# Recognition of Mycoplasma genitalium MG141.1 by an antibody Fv

The target sequence came from the uncharacterized protein MG141.1 of Mycoplasma genitalium: MQLITRLCLLTRKHFVKRELLRLVKLDNQLEIDLNQNLKGRGYYLSVFGLKLDKKHLKAVVEKHLKVSCNDAKLTAMITALQQLAQDEKK

The starting antibody Fv was: VH: QVQLVQSGAEVKKPGASVKVSCKASGYTFTTYFMNWMRQAPGQGLEWMGWINPLTGYTTYADKFQGRVTFTLDTSISTAYMELSRLRSDDTAVYYCARIVILRGRTLDYWGQGTLVTVSS VL: DVVMTQSPLSLPVTLGQPASISCRSSQSLLSDDGYSYLHWYLQKPGQSPQLLIYLASSRFSGVPDRFSGSGSGTDFTLKISRVEAEDVGVYYCMQNNQVPLTFGQGTKLEIK

Folding the sequences together gives this model.
């Protein structure tokens, strides 16, 4: 079986999908694609990239999703993803 | 300690609705998807769907689409499952369970279950 | 939908002896990330299910090492090297490679 890689939005490096969280934009809202099968353009974040500074992460995500940096929902999403990466990789 | 505490047993008549609650503690409620399953008496487990408590995004199993609704009250770290137009074959124990994304999207902690009995 | 088939459905075992449970899926559970998305749960009498093995072979935290999982693709096995009284209950395999999530019928392990 051929392993599929994706470019991590945060690090600009390629990772296999098991090392990545897939986000998709649904109805102008960012959603975690739990089974990596939701329709739409995927944005891939590595656990490595989620350790970066929150301000930097927001700027990168806003650039690619073209959403305001004042979006409380974006801030909550980034915070939740960082917490998830910390909790599950311990 | 992670804990999911569900509401108590319910007895309903056919055609009614039931709403089961699942109160989470010991972790950040909005970080983990909440999953719902059921188990009819003497039967195996059946998946009903999940909800992302951060966004409210839901996925329902096709079998329950149109009859089930997942909702949240994040201020009290509680998820709800409502099943409408109940039938006798909806008699089951209903479970909530937390999804751990980076460990295979598995169900690491489960509520104690809520028996819903549907009888005339 | 992916159909999960367990065998045996009833498993009487003498204390201290090994036990083996098979799970077969109607479609491959091997993802393009190299893992098989097959997990094992134990439901002890009167309790909710608890996770034993995830991703075919990884033991969940606190699970004794007498439990082991193996297999890939469509054929999976859960082994208990020496059955103890606390191992009594119904064992389920579950796949989440595809939505909807599906479970095997269960294998009831009993002490004979």
């Amino acid at each position: 079986m051929q392993l599929i890689t994706r470019l991590c939005l945060l690090t600009r490096k390629h990772f296999v999908k098991r090392e990545l969280l897939r986000l998709v934009k649904l109805d102008n809202q960012l959603e975690i694609d739990l089974n990596q099968n939701l329709k739409g353009r995927g944005y891939y974040l590595s656990v490595f990239g989620l350790k970066l500074d929150k301000k930097h992460l927001k700027a990168v995500v806003e650039k690619h999703l073209k959403v305001s940096c004042n979006d409380a929902k974006l801030t909550a999403m980034i915070t939740a993803l960082q917490q998830l990466a910390q909790d599950e990789k311990k | 300690q992670v804990q999911l505490v569900q509401s108590g047993a319910e007895v309903k008549k056919p055609g009614a609705s039931v709403k089961v609650s699942c109160k989470a503690s010991g972790y950040t409620f909005t970080t983990y998807f909440m999953n719902w399953m059921r188990q009819a008496p003497g039967q195996g487990l059946e998946w009903m769907g999940w909800i992302n408590p951060l966004t409210g995004y839901t996925t329902y199993a096709d079998k329950f689409q149109g009859r089930v609704t997942f909702t949240l009250d994040t201020s009290i770290s509680t998820a709800y499952m409502e099943l409408s137009r109940l039938r006798s074959d909806d008699t089951a124990v209903y479970y909530c369970a937390r999804i751990v994304i980076l460990r295979g999207r598995t169900l690491d902690y489960w509520g104690q279950g809520t028996l819903v009995t549907v009888s005339s | 939908d992916v159909v999960m088939t367990q065998s045996p459905l009833s498993l009487p075992v003498t204390l201290g002896q090994p036990a083996s449970i098979s799970c077969r899926s109607s479609q491959s559970l091997l993802s393009d990330d190299g893992y098989s998305y097959l997990h094992w749960y134990l439901q002890k009498p009167g309790q909710s299910p608890q996770l034993l093995i995830y991703l075919a072979s990884s033991r969940f935290s606190g699970v004794p090492d007498r439990f082991s999982g193996s297999g890939s693709g469509t054929d999976f096995t859960l082994k208990i090297s020496r059955v103890e009284a606390e191992d009594v209950g119904v064992y389920y395999c579950m796949q989440n490679n595809q939505v909807p999530l599906t479970f095997g019928q269960g294998t009831k392990l009993e002490i004979k």

Binder residues carry H: or L: for the heavy or light chain, and target residues have no prefix. Numbering is sequential along each chain. All structures and binding effects described here were inferred by computation, and none was observed experimentally.

The site combined a hydrophobic patch around I32, L34 and L84 with charged surroundings. The heavy chain covered the patch and reached the acidic E31, D87 and E88, while the light chain met N35, the target's N-terminus and the basic K17 and R18. Each mutant was made from, and compared with, the best design so far, called the parent.

## The charged flanks and the N35 loop

The first mutant was H:Y32->K/H:V100->L/L:S31->D. H:Y32 had rested on L84 and hydrogen-bonded to D87, H:V100 had touched E88, and L:S31 had no lasting partner. The result was a slight predicted gain, and the mutant became the parent.

H:K32 formed salt bridges with D87 and E88, H:L100 stayed against E88, and L:D31 paired with K17. Complementary charge on the flanks probably helped, although this mutant could not separate the contributions.

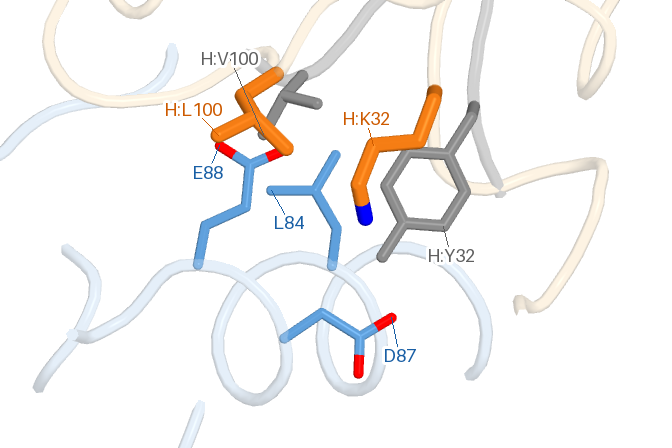
H:Y32->K/H:V100->L beside L84, D87 and E88, with old side chains gray, new ones orange and target residues blue. Dashes in these pictures mark polar contacts in a single prediction; the description keeps to bonds found in a majority of the models.

In H:T106->V/L:N96->T, the original threonine had made no stable target contact, and the asparagine had hydrogen-bonded through its backbone to N35. The pair was computed to be favorable and was carried forward. L:T96 kept the backbone bond, H:V106 found no partner, and L:Y35 lost a hydrogen bond to R18. These contacts did not explain the improvement.

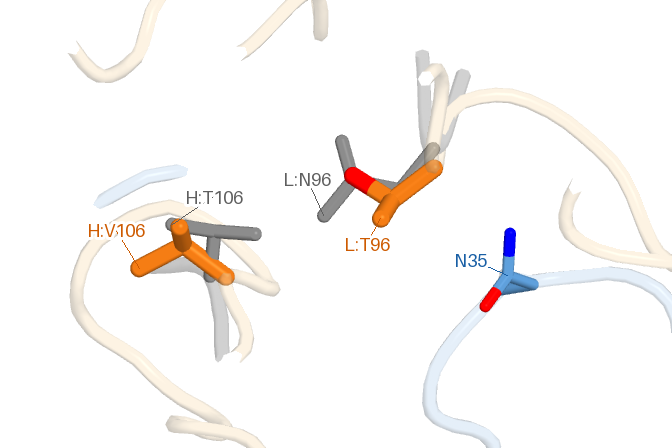
H:T106->V/L:N96->T, shown with N35.

L:N97->L/L:P100->S changed CDR-L3, where the backbone of L:N97 had bonded to N35 and the proline had no regular contact. It was expected to enhance affinity slightly and became the parent.

The backbone bond survived, and L:S100 remained unengaged. Elsewhere, L:D32 gained a salt bridge to R6 and H:I101 shifted from I32 to L21. A small adjustment in how the Fv sat may have been responsible.

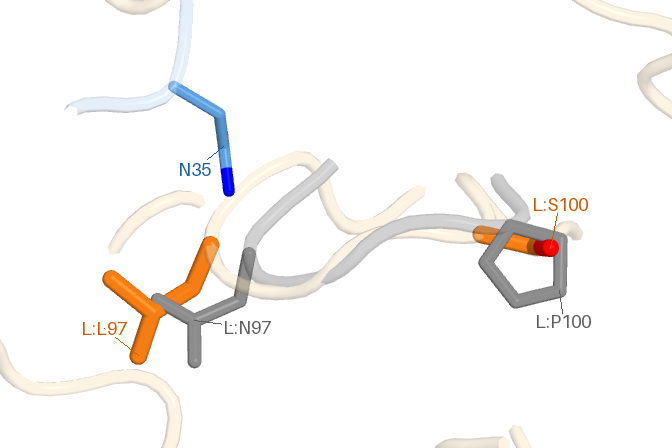
L:N97->L/L:P100->S, shown with N35.

## The CDR-H1 and CDR-L1 contacts

H:F33->Y/L:D32->G replaced a ring lying on I32 and L34 and an aspartate that touched I4 and paired with R6. The combination was predicted to be deleterious and was dropped.

H:Y33 kept the packing and added hydrogen bonds to E31 and the backbone of I32. L:G32 retained only the backbone bond with I4, and H:K32 lost its bridge to D87. Removing the aspartate may have outweighed the new bonds, though the tyrosine could also have been at fault.

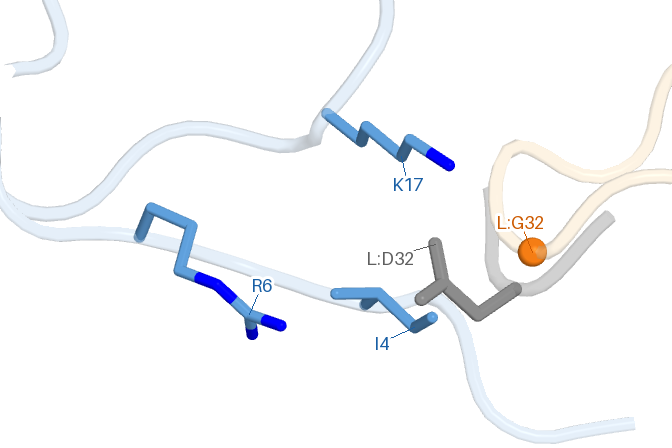
L:D32->G with I4, R6 and K17.

H:K32->Y/L:L30->V restored tyrosine in place of the lysine bridging D87 and E88, and shortened a leucine that touched M1. This was predicted to be neutral, so the parent stayed. H:Y32 lay against L84, D87 and E88 and hydrogen-bonded to D87, while L:V30 still reached M1. Aromatic packing and a hydrogen bond apparently made up for the lost salt bridges.

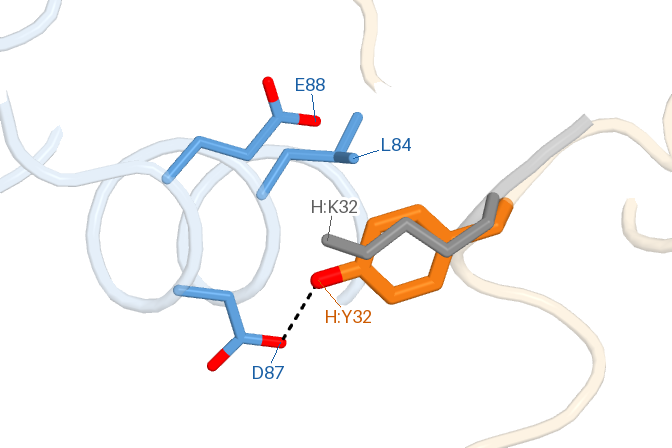
H:K32->Y with L84, D87 and E88.

L:L30->V was then made alone, again trimming the side chain beside M1. Computed affinity was essentially unchanged, and the substitution was not kept. Here the valine lost steady contact with M1, suggesting that this contact mattered little. The result also implied that lysine and tyrosine were roughly interchangeable at H:32.

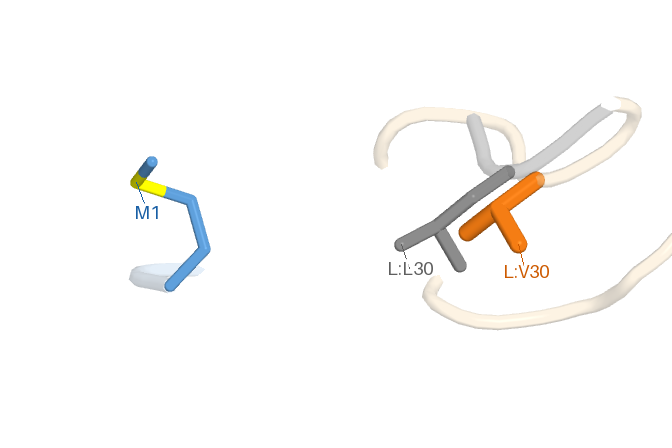
L:L30->V with M1.

## The heavy-chain surface around E31 and E88

H:F33->V/H:N52->W/L:G34->M altered the ring on I32 and L34, an asparagine hydrogen-bonded to E31, and a glycine that grazed M1 and L3. A large predicted loss followed, and the parent was retained.

The complex could not be modelled reliably, leaving the new contacts unknown. Valine may have left the hydrophobic patch poorly covered, or tryptophan or methionine may have been too bulky, but no single substitution could be blamed.

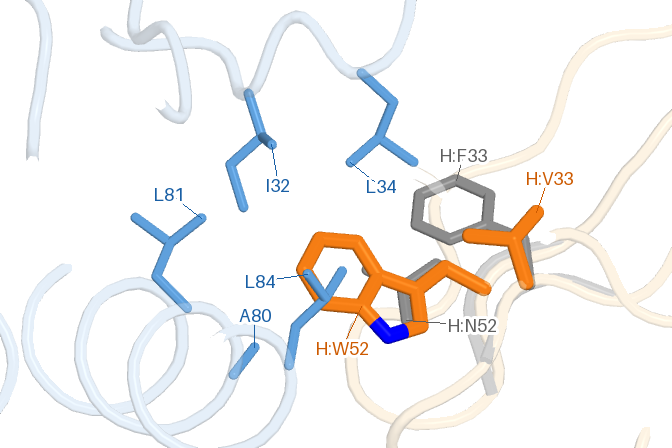
H:F33->V/H:N52->W with I32, L34, A80, L81 and L84, the parent superimposed on the mutant's pose.

In H:K32->Y/H:Y57->R, the lysine had paired with D87 and E88, and H:Y57 had lain across L26, E31 and L38. This mutant was expected to reduce affinity and was set aside.

H:Y32 hydrogen-bonded to D87, and H:R57 touched the same residues as the old ring without forming a salt bridge to E31. Since tyrosine at H:32 had seemed neutral, the arginine was the likelier cause, perhaps because the target's leucines suited an aromatic face better than a flexible, charged chain.

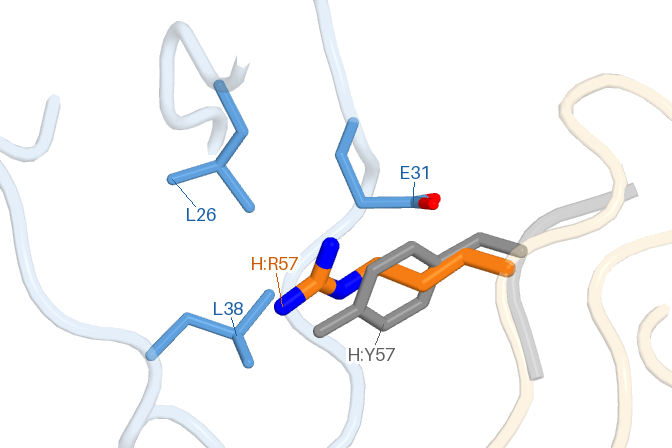
H:Y57->R with L26, E31 and L38.

H:R103->Q neutralized a CDR-H3 residue that had touched K90 and hydrogen-bonded to the backbone of E88. It was computed to be unfavorable, and arginine stayed.

Glutamine preserved those contacts, but H:R105 lost its bond to the L34 backbone and H:T31 moved from A80 toward L84 and D87. The positive charge may have been useful near the acidic end of the helix, even with K90 close by, although the local contacts gave no clear answer.

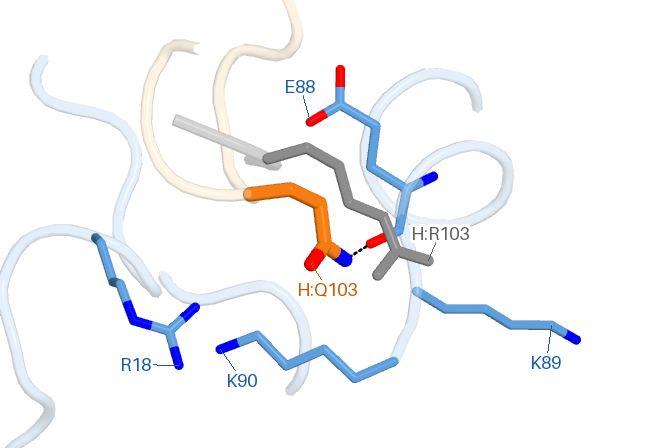
H:R103->Q with R18, E88, K89 and K90.

H:T55->Y/L:D31->E enlarged both a threonine hydrogen-bonded to E31 and the aspartate paired with K17. Predicted to be strongly deleterious, it was discarded. No trustworthy binding geometry emerged. Because glutamate preserved the charge, crowding of E31 by the tyrosine was the more plausible cause, though it was not isolated.

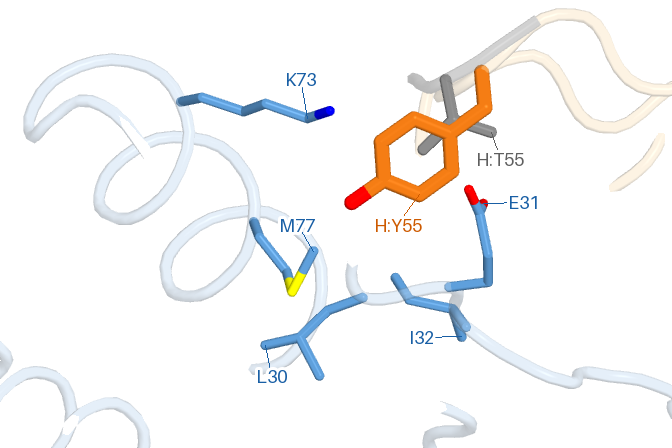
H:T55->Y with target residues L30, E31, I32, K73 and M77.

H:T55->V/H:L100->W changed the same partner of E31, together with the leucine resting on E88. The predicted loss was again large, and the parent stood. The placement of the Fv was too uncertain to assign contacts. Valine matched threonine in shape but had no hydroxyl to offer E31, so both H:55 mutants fitted a need for a small hydrogen-bond donor. The bulk of H:W100 could equally have caused this loss.

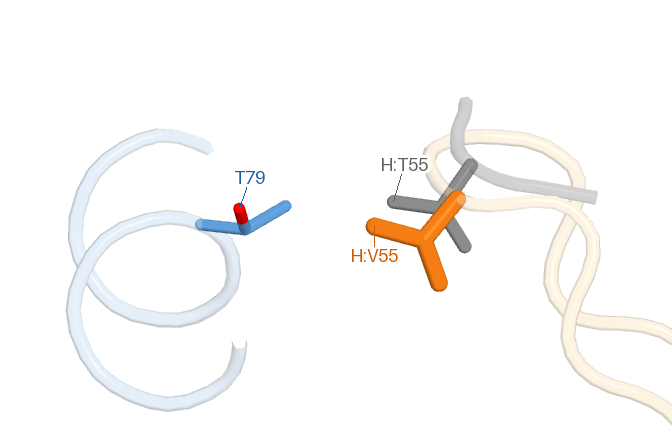
H:T55->V with T79, the parent overlaid on the mutant's pose.

## The K17 to L21 segment and the CDR3 loops

L:D31->S reverted the aspartate that formed a salt bridge with K17. The reversion was expected to reduce affinity and was not adopted. Serine made no persistent contact, and the neighboring L:D32 lost its bridge to R6. This single substitution supported a real contribution from L:D31, probably through charge pairing that also positioned CDR-L1.

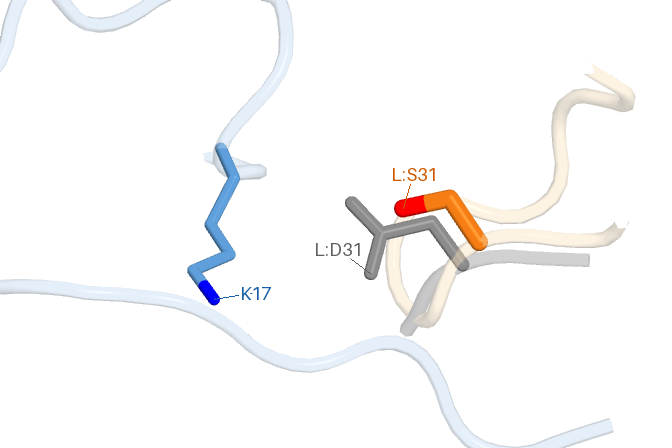
L:D31->S with K17.

H:I99->L/H:L102->M exchanged hydrophobic residues in CDR-H3. H:I99 had contacted L34, and H:L102 had nestled among L21, V47, L84 and E88. The exchange was computed to be unfavorable, leaving the parent in place.

Methionine reached further, adding E19, L20 and A85, but H:L99 only brushed L34 and H:I101 lost L21. The wider reach may not have repaid a looser fit on the hydrophobic patch, or the cost of ordering a more flexible side chain.

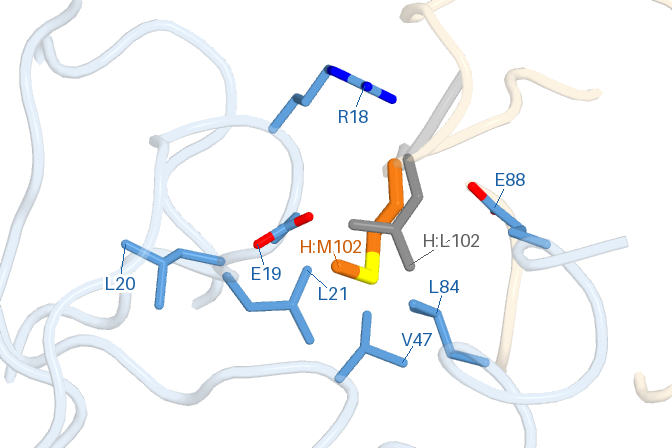
H:L102->M with R18, E19, L20, L21, V47, L84 and E88.

L:L101->P replaced a CDR-L3 leucine that had no sustained contact with the target. It brought a large predicted gain, and the mutant became the parent.

The proline did not touch the target either. Elsewhere, L:L55 came to rest on R18 and H:R105 lost its hydrogen bond to N35, changes that hardly accounted for so large an effect. Proline restricts the backbone and may have steadied the loop or adjusted the packing between the heavy and light domains.

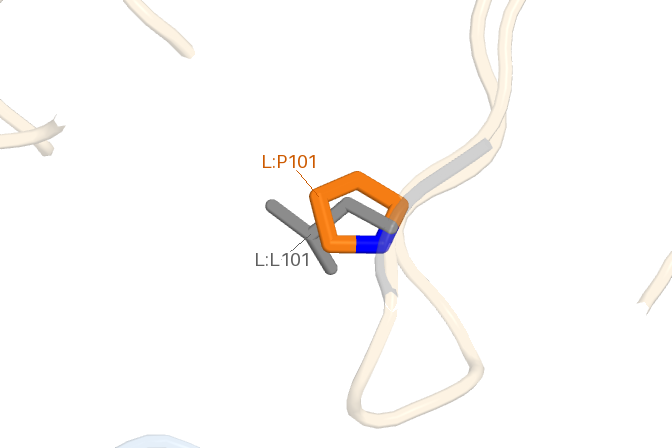
L:L101->P, with no target residue near enough to be drawn.

## The assembled interface

That mutant was the best design overall, with a large predicted gain over the start. It carried H:Y32->K/H:V100->L/H:T106->V and L:S31->D/L:N96->T/L:N97->L/L:P100->S/L:L101->P.

Its sequence was: VH: QVQLVQSGAEVKKPGASVKVSCKASGYTFTTKFMNWMRQAPGQGLEWMGWINPLTGYTTYADKFQGRVTFTLDTSISTAYMELSRLRSDDTAVYYCARILILRGRVLDYWGQGTLVTVSS VL: DVVMTQSPLSLPVTLGQPASISCRSSQSLLDDDGYSYLHWYLQKPGQSPQLLIYLASSRFSGVPDRFSGSGSGTDFTLKISRVEAEDVGVYYCMQTLQVSPTFGQGTKLEIK

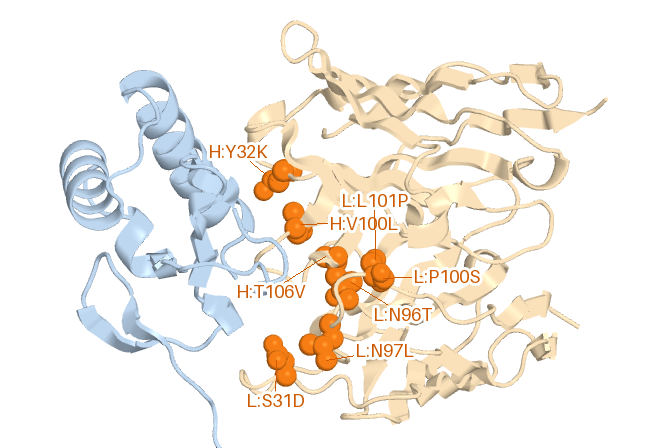
The final complex, with the target pale blue, the binder pale orange and side chains that differ from the start as orange spheres.

The predictions favored keeping the original hydrophobic center: H:F33 on I32 and L34, and the branched aliphatic H:I99, H:I101 and H:L102 over L21, L34 and L84. Around E31 they favored the small hydrogen-bonding H:N52 and H:T55, with the aromatic H:Y57 alongside. Much of this evidence came from combined substitutions.

On the flanks, the models preferred aspartates at L:31 and L:32, facing K17 and R6, and arginine at H:103 near E88. They accepted lysine or tyrosine at H:32 and leucine or valine at L:30. Behind the contact surface, they strongly favored proline at L:101. The changes they disfavored were those that added bulk or removed hydrogen-bond donors beside E31, loosened the packing on L34, or stripped negative charge from CDR-L1.